Residue replacements in a nanobody against a nucleoside 2-deoxyribosyltransferase-like protein

The target was the nucleoside 2-deoxyribosyltransferase-like protein from Chaetomiaceae, and the binder was a nanobody. Each chain is numbered sequentially from its first residue.

Target sequence: MVTTVRKPLPTPPKAQVIPAPGRAPTTGKLSVFLAGSITASSAGPDWRLPLIESLRGHQLTLFNPLREDWNASWREDMSFGPFREQVDWEQDMQERADVLVVYFGAMTDAPISLLELGLSARSPTKKIIVVCHNLYPKLGYVEIVSRRLGLDFFKVGNEKDLLWGVQERLLKLLRARLPRRAPPGQQSQQSA

Starting nanobody sequence: QVQLQESGGGLVQAGGSLRLSCAASEHSSSIKATGWFRQAPGKEREFVAAIDLSLGLSYYADSVKGRFTISRDNAKRTQYLQMSSLKPEDTAVYYCAASGLAAITKDTEFWHYWGQGTQVTVSS

Co-folded model of the target and the binder:
Amino acid sequence: MVTTVRKPLPTPPKAQVIPAPGRAPTTGKLSVFLAGSITASSAGPDWRLPLIESLRGHQLTLFNPLREDWNASWREDMSFGPFREQVDWEQDMQERADVLVVYFGAMTDAPISLLELGLSARSPTKKIIVVCHNLYPKLGYVEIVSRRLGLDFFKVGNEKDLLWGVQERLLKLLRARLPRRAPPGQQSQQSA
Amino acid sequence: QVQLQESGGGLVQAGGSLRLSCAASEHSSSIKATGWFRQAPGKEREFVAAIDLSLGLSYYADSVKGRFTISRDNAKRTQYLQMSSLKPEDTAVYYCAASGLAAITKDTEFWHYWGQGTQVTVSS
Repeated sequence: MVTTVRKPLPTPPKAQVIPAPGRAPTTGKLSVFLAGSITASSAGPDWRLPLIESLRGHQLTLFNPLREDWNASWREDMSFGPFREQVDWEQDMQERADVLVVYFGAMTDAPISLLELGLSARSPTKKIIVVCHNLYPKLGYVEIVSRRLGLDFFKVGNEKDLLWGVQERLLKLLRARLPRRAPPGQQSQQSA
Repeated sequence: QVQLQESGGGLVQAGGSLRLSCAASEHSSSIKATGWFRQAPGKEREFVAAIDLSLGLSYYADSVKGRFTISRDNAKRTQYLQMSSLKPEDTAVYYCAASGLAAITKDTEFWHYWGQGTQVTVSS
């Protein structure tokens, strides 16, 4: 006779979010650096916020270069410690991450994001996902180079498609890092 | 535990419409996404549409965009798939699904609850 005993549910896995300049050891099954254009405005938060929220229940480590204490008046040169710390952190975490996501937003040049893409693009062990808004001024150049180098490239016209395209790609990569099992509905049908 | 039950399937002529419903047996705040998959004979189960409940966004497979609409009535714990302009290739068993994870994916491994399925047959 099988008794029904209610067990406590295990704690669900949670994404680890590491904002700059945090350097905690990674705990996710897949680590991802979220590079690219900053899209925060009066119309809404930066694209990284809703992406991170949607991924929060997954076994990912997410490196977020945006920080609440960023000051737009900071000197961006060698003489200013907080800026050096930020740049060093971005380089180190992009190197540590399994996956680099680079988003090129509408109507912006994004020169640092182009530099970051170039620094990573020839690494044989780095998975790079390149996303361009349809109105990115250098879209054509980025697309041609991305295809030449075999990078995972796609275009979007809005934030919903950005979130969908990035989520789908990241979860496919995460799935490859998890043990394979039959879908729950298929398992139930097989055992019936 | 959440149990899902589909209804509204049946036989319809090409160009016609059907509305599928999926009712949940109980409310669960742990559900973060709901959706529909389908499986034709001899083929793999494939994604049709879903709602990310945390963002309030709906997503569709390319093959059904513009013809199908997913919606949800939280008060009735019911989700709907409105199918229009149906084609013979839409013939399949349609499964309601739910996930405790918010991000939408076509990979069935990330969907935790499934209905038993309802047959949709589109004749030419």

Structures and binding outcomes alike were computed by structure prediction; none was measured.

1. The first step combined two replacements in the starting design, Asp52 to Asn in the second binding loop (CDR2) and Asp107 to Tyr in the third (CDR3). Asp52 had made only marginal contact with target Ser54, whereas Asp107 had formed a salt bridge with target Arg175. The binder with Asn52 and Tyr107 should, by prediction, bind the target more avidly than the starting design, and it became the current lead. Tyr107 now lay against target Glu168, Leu171, Lys172 and Arg175, while Asn52 had no steady contact. The pose also shifted: binder Arg45 gained contacts with target Pro183 and Pro184, and binder Leu55 and Leu57 lost theirs with Pro50 and Lys160. The broad aromatic ring of Tyr may have repaid the lost salt bridge, but the two replacements were not separated.

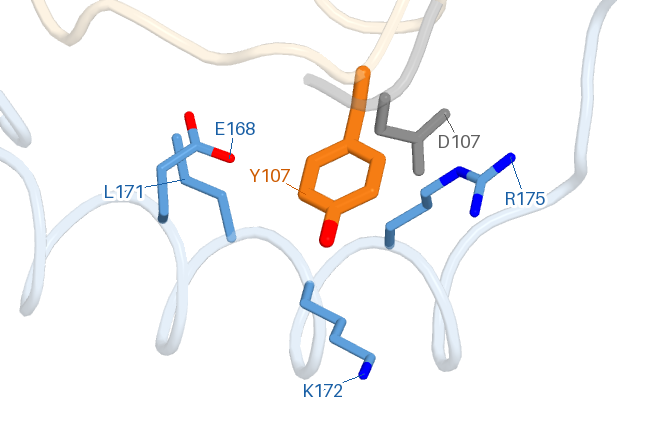
Close-up of Asp107 to Tyr, with the old side chain in gray, the new one in orange and target residues Glu168, Leu171, Lys172 and Arg175 in blue. In every panel, a dashed line is a polar contact in that particular model; the description keeps to bonds found in a majority of the models.

2. The next step was Phe110 to Glu, also in CDR3. In the current lead, Phe110 lay against target His58, Leu171, Leu174, Arg175 and Leu178. With Glu110, the association of this binder with the target was predicted to deteriorate severely, and the lead was kept. The model did not settle on a placement for the new side chain. A likely reason is that a charged residue is poorly suited to a surface formed largely by leucines, even with Arg175 nearby.

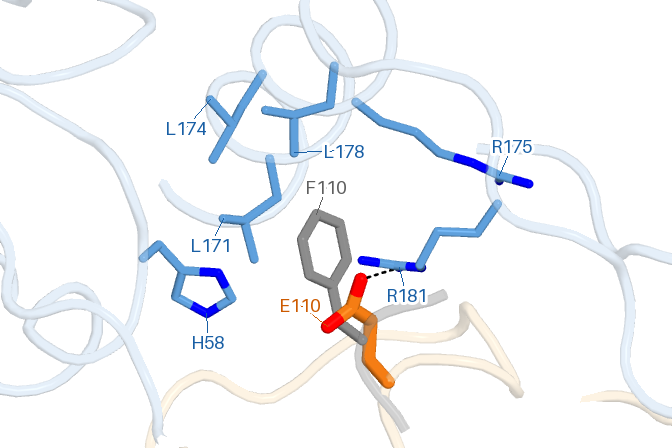
Close-up of Phe110 to Glu, with target residues His58, Leu171, Leu174, Arg175, Leu178 and Arg181.

3. Two CDR3 replacements were then made together, Ala103 to Thr and Tyr107 to Asp, the second restoring the starting residue. Ala103 touched target Ser54 and Gln167 and shared a backbone-to-backbone hydrogen bond with Ser54; Tyr107 covered Glu168, Leu171, Lys172 and Arg175. Predicted binding to the target after this pair of changes was, tentatively, much reduced, and the lead stood. No reliable position was modelled for either new residue, so the contacts neither explain the loss nor divide it between the two.

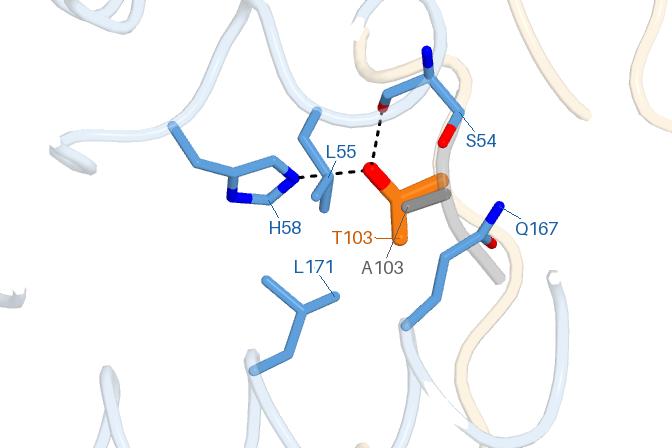
Close-up of Ala103 to Thr, with target residues Ser54, Leu55, His58, Gln167 and Leu171.

4. This step paired Tyr59 to Asn, in CDR2, with Tyr107 to Arg, in CDR3. Tyr59 lay against target Lys160 and Trp164, and Tyr107 against the same four residues as before. Introducing Asn59 and Arg107 into the binder was computed to lower its affinity for the target sharply, and the lead did not change. Neither new side chain was placed with confidence. Arg107 would bring positive charge towards target Lys172 and Arg175, which may have contributed, but the loss of the Tyr59 ring cannot be excluded as a cause.

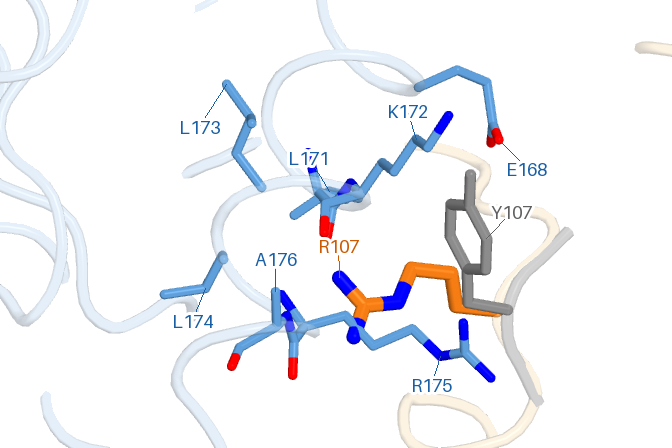
Close-up of Tyr107 to Arg, the variant laid onto the earlier design's pose, with target residues including Glu168, Leu171, Lys172 and Arg175.

5. Ala102 to His followed, again in CDR3. The small Ala102 sat against target Ser54. If His102 is engineered into this binder, the target is expected to find it a looser partner; the loss was plain, though not among the most severe, and the lead was retained. The position of the His was left uncertain. Its greater bulk may simply be harder to accommodate beside Ser54.

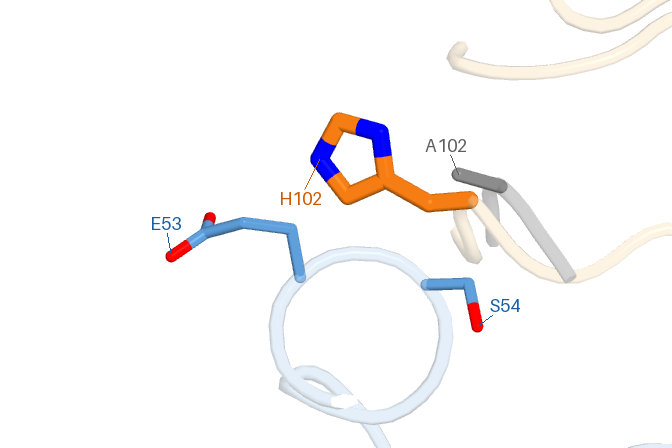
Close-up of Ala102 to His, with target residues Glu53 and Ser54.

6. Two replacements were made here, Ser58 to Asp in CDR2 and Gly100 to Leu in CDR3. Ser58 gave a hydrogen bond from its backbone to target Lys160, and Gly100 had no steady contact. The binder with Asp58 and Leu100 should, by prediction, bind the target more avidly than the lead, which it replaced. Asp58 kept the backbone hydrogen bond and added a salt bridge with Lys160, Leu100 settled against target Pro12, and the neighbouring binder Leu57 regained contact with Lys160. The new pairing of opposite charges is a plausible source of the gain, though Leu100 may have shared in it.

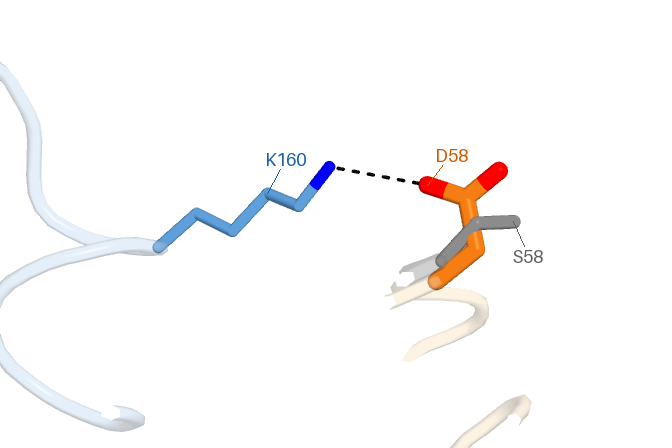
Close-up of Ser58 to Asp, with target residue Lys160.

7. Phe110 to Glu was repeated on the new lead, where Phe110 touched target His58, Leu171, Arg175 and Leu178. With Glu110, the association of this binder with the target again seemed, in the prediction, to deteriorate severely, and the lead was unchanged. The Glu side chain once more had no dependable placement. The result is consistent with a need for a nonpolar residue against Leu171 and Leu178.

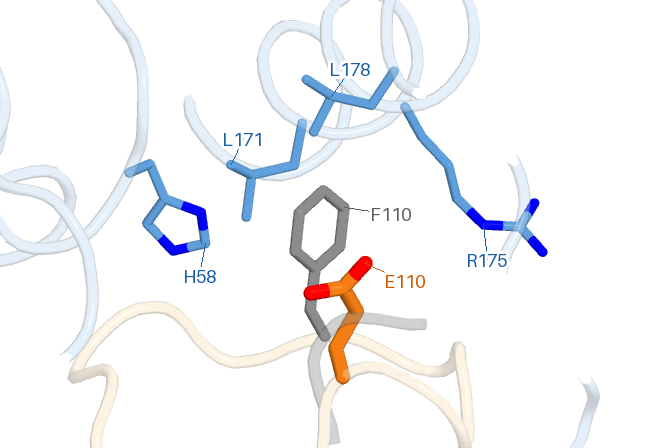
Close-up of Phe110 to Glu, with target residues His58, Leu171, Arg175 and Leu178.

8. The replacement in this step was Lys106 to Arg, in CDR3. The backbone of Lys106 formed a hydrogen bond to target Glu168, with no salt bridge from its side chain. Predicted binding to the target after the change was, tentatively, improved, and the Arg106 design became the lead. Arg106 was modelled in a salt bridge with Glu168. Both residues carry positive charge, so the gain may reflect the better use that Arg made of it here.

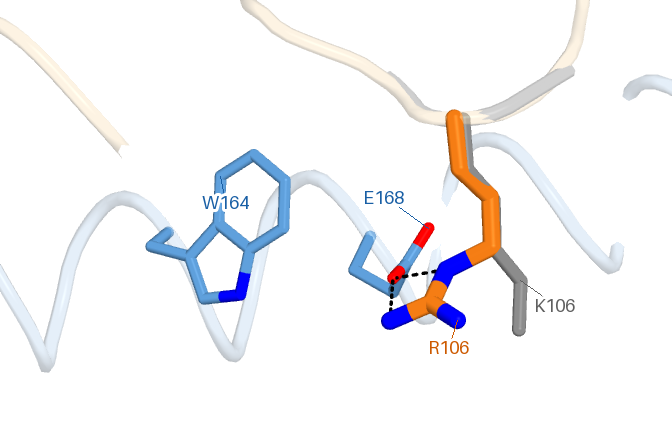
Close-up of Lys106 to Arg, with target residues Trp164 and Glu168.

9. Ser54 of the binder, in CDR2, was next replaced by Val. It had no steady contact with the target. Introducing Val54 into the binder was predicted to raise its affinity for the target, and this design became the lead. Val54 made no steady contact either. The one listed change lay elsewhere, where the side chain of binder Tyr59 gained a hydrogen bond to the backbone of target Lys160. Any benefit from Val54 would therefore be indirect, and the contacts do not show how it arose.

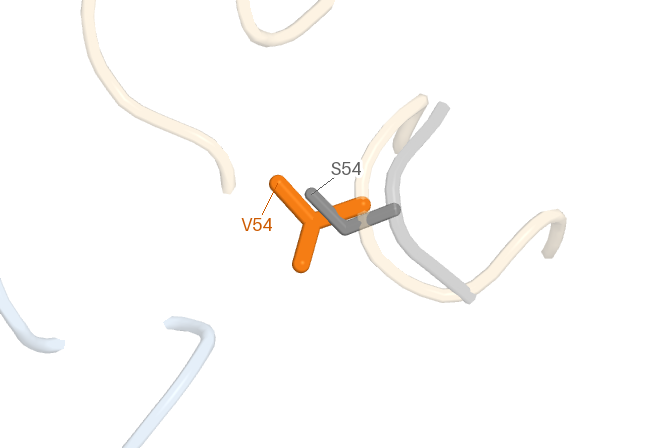
Close-up of binder Ser54 to Val, with no target residue close enough to be drawn.

10. Tyr107 to Trp exchanged one aromatic residue of CDR3 for a larger one. In the lead, Tyr107 lay against target Leu171, Lys172 and Arg175. If Trp107 is engineered into this binder, the target is expected to find it a looser partner, by a plain margin, and the lead was kept. Yet Trp107 retained all three contacts and added a side-chain hydrogen bond to the backbone of Glu168, while binder Arg106 lost its packing against that residue. The contacts as a whole do not account for the poorer prediction.

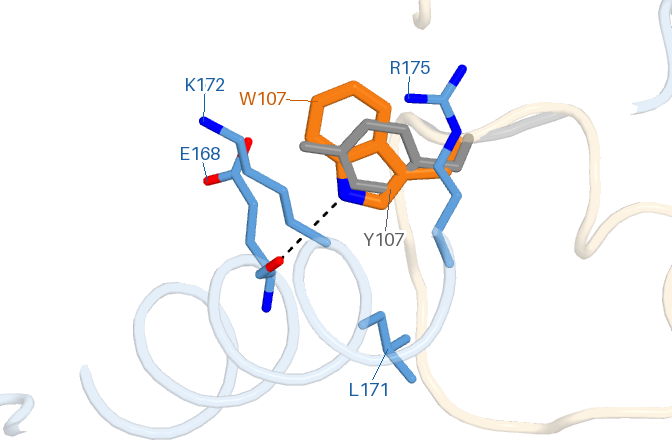
Close-up of Tyr107 to Trp, with target residues Glu168, Leu171, Lys172 and Arg175.

11. Leu55 to Tyr was a change in CDR2, where binder Leu55 rested against target Pro50. The binder with Tyr55 should, by prediction, bind the target far less avidly than the lead, which remained in place. The modelled position of Tyr55 could not be trusted. Its larger, more polar side chain may suit this nonpolar contact less well than Leu.

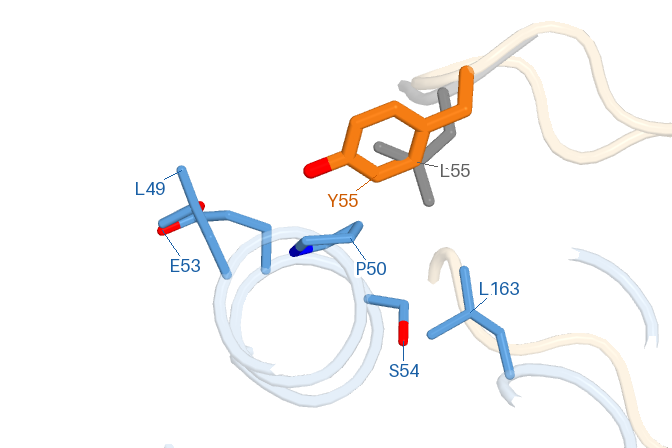
Close-up of binder Leu55 to Tyr, with target residues Leu49, Pro50, Glu53, Ser54 and Leu163.

12. Tyr113 to Ile was made near the end of CDR3, at a residue without steady contact. With Ile113, the association of this binder with the target seemed, in the prediction, to hold at about the same level, and the lead was not replaced. Ile113 and binder Leu100 both gained contact with target Leu9. Against this, Tyr59 lost its hydrogen bond to the backbone of Lys160, and Glu109 its salt bridge with Arg180. The new nonpolar contacts may have been offset by these polar losses.

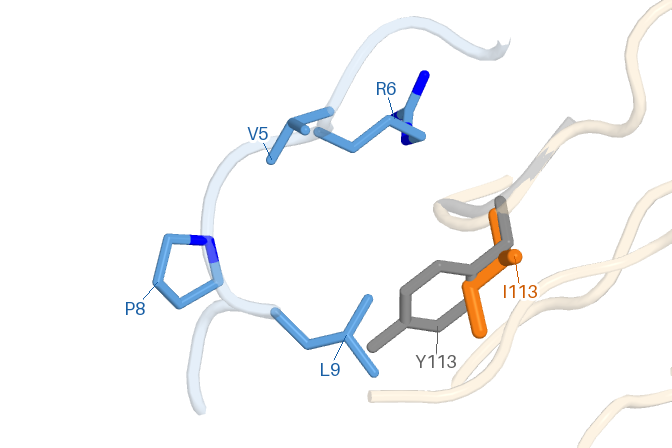
Close-up of Tyr113 to Ile, with target residues Val5, Arg6, Pro8 and Leu9.

13. Arg106 to Thr and Glu109 to Leu were combined in CDR3. Arg106 held target Glu168 through a salt bridge, packing and a backbone hydrogen bond; Glu109 formed salt bridges with Arg175 and Arg180. Predicted binding to the target after both changes was, tentatively, much reduced, and the lead stood. Neither replacement was confidently positioned. Each removed a charge that had faced its opposite on the target, which may explain the loss, but their shares cannot be told apart.

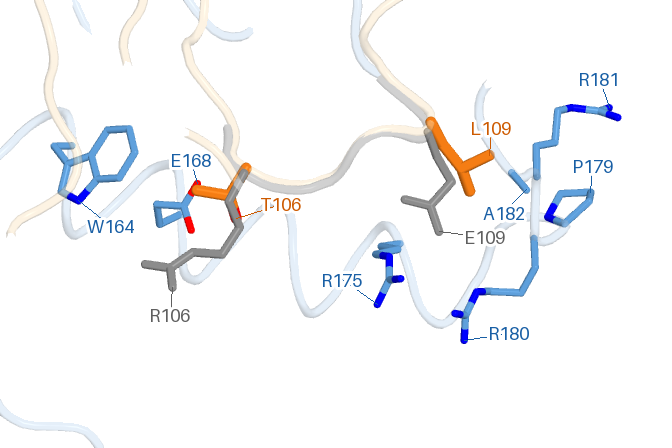
Close-up of Arg106 to Thr and Glu109 to Leu, the variant laid onto the earlier design's pose, with target residues including Glu168, Arg175 and Arg180.

14. Ala103 to Thr and Tyr107 to Asp were paired again, now on the later lead. Ala103 still touched target Ser54 and Gln167, and Tyr107 still covered Leu171, Lys172 and Arg175. Introducing Thr103 and Asp107 into the binder was computed to lower its affinity for the target sharply, and the lead was kept. This time both were placed. Thr103 formed hydrogen bonds to the backbone of Ser54 and to His58, but Asp107 only grazed Arg175, and the pose shifted. The loss of the Tyr ring's coverage is a likely contributor, although Thr103 was not tested alone.

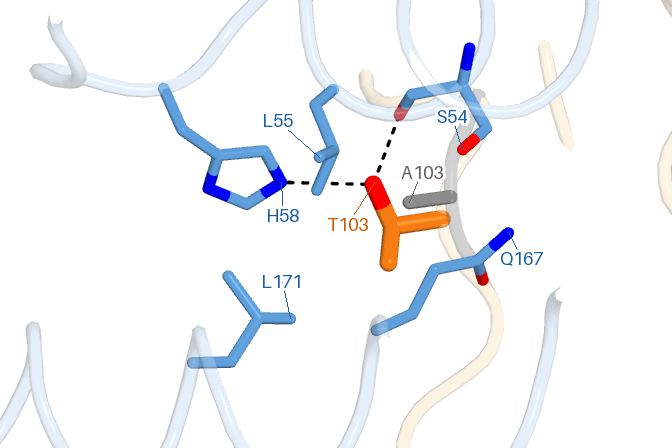
Close-up of Ala103 to Thr, with target residues Ser54, Leu55, His58, Gln167 and Leu171.

15. Arg106 to Ser was made by itself, removing the side chain that packed against target Glu168 and formed a salt bridge with it. If Ser106 is engineered into this binder, the target is expected to find it a more or less unchanged partner, so the lead was not replaced. Ser106 kept the backbone hydrogen bond to Glu168 and added one from its side chain. Elsewhere, Glu109 lost its salt bridge with Arg180. The retained polar contacts with Glu168 may have compensated for the missing charge.

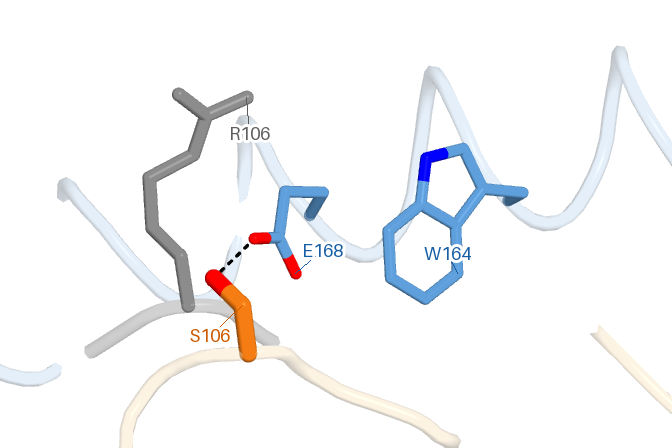
Close-up of Arg106 to Ser, with target residues Trp164 and Glu168.

The best design overall was therefore the lead from step 9, carrying Asn52, Val54, Asp58, Leu100, Arg106 and Tyr107. It was predicted to bind far better than the starting design.

Final nanobody sequence: QVQLQESGGGLVQAGGSLRLSCAASEHSSSIKATGWFRQAPGKEREFVAAINLVLGLDYYADSVKGRFTISRDNAKRTQYLQMSSLKPEDTAVYYCAASLLAAITRYTEFWHYWGQGTQVTVSS

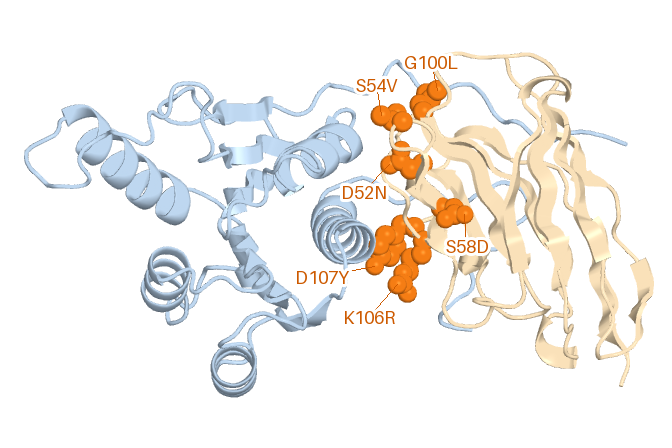
The whole final complex, with the target in pale blue, the binder in pale orange and the side chains that differ from the start as orange spheres.

What this target wants from a binder, so far as the predictions show, is a CDR3 that combines nonpolar, aromatic and charged side chains, supported by CDR2. Position 110 favors Phe against His58, Leu171 and Leu178; Glu there was heavily disfavored on two different leads. Position 107 favors Tyr over Trp, while Asp and Arg fared badly only in company with other changes. Position 102 favors a small residue beside Ser54, and Ala103 is best left alone, although Thr103 was never isolated. Opposite Glu168, position 106 favors Arg over Lys, but Ser did about as well, so a salt bridge there seems helpful rather than essential. An acidic residue at 109 suits Arg175 and Arg180, with the caution that its loss was tested only alongside that of Arg106.

In CDR2, the predictions favor Leu55 against Pro50 and disfavor Tyr there. Asp58 suits Lys160, though it arrived together with Leu100, and Tyr59 is worth keeping against Lys160 and Trp164, on less direct evidence. Val54 was favored without touching the target, and position 113 tolerated Ile. The changes most to be avoided are a charge in place of Phe110 and the loss of Leu55.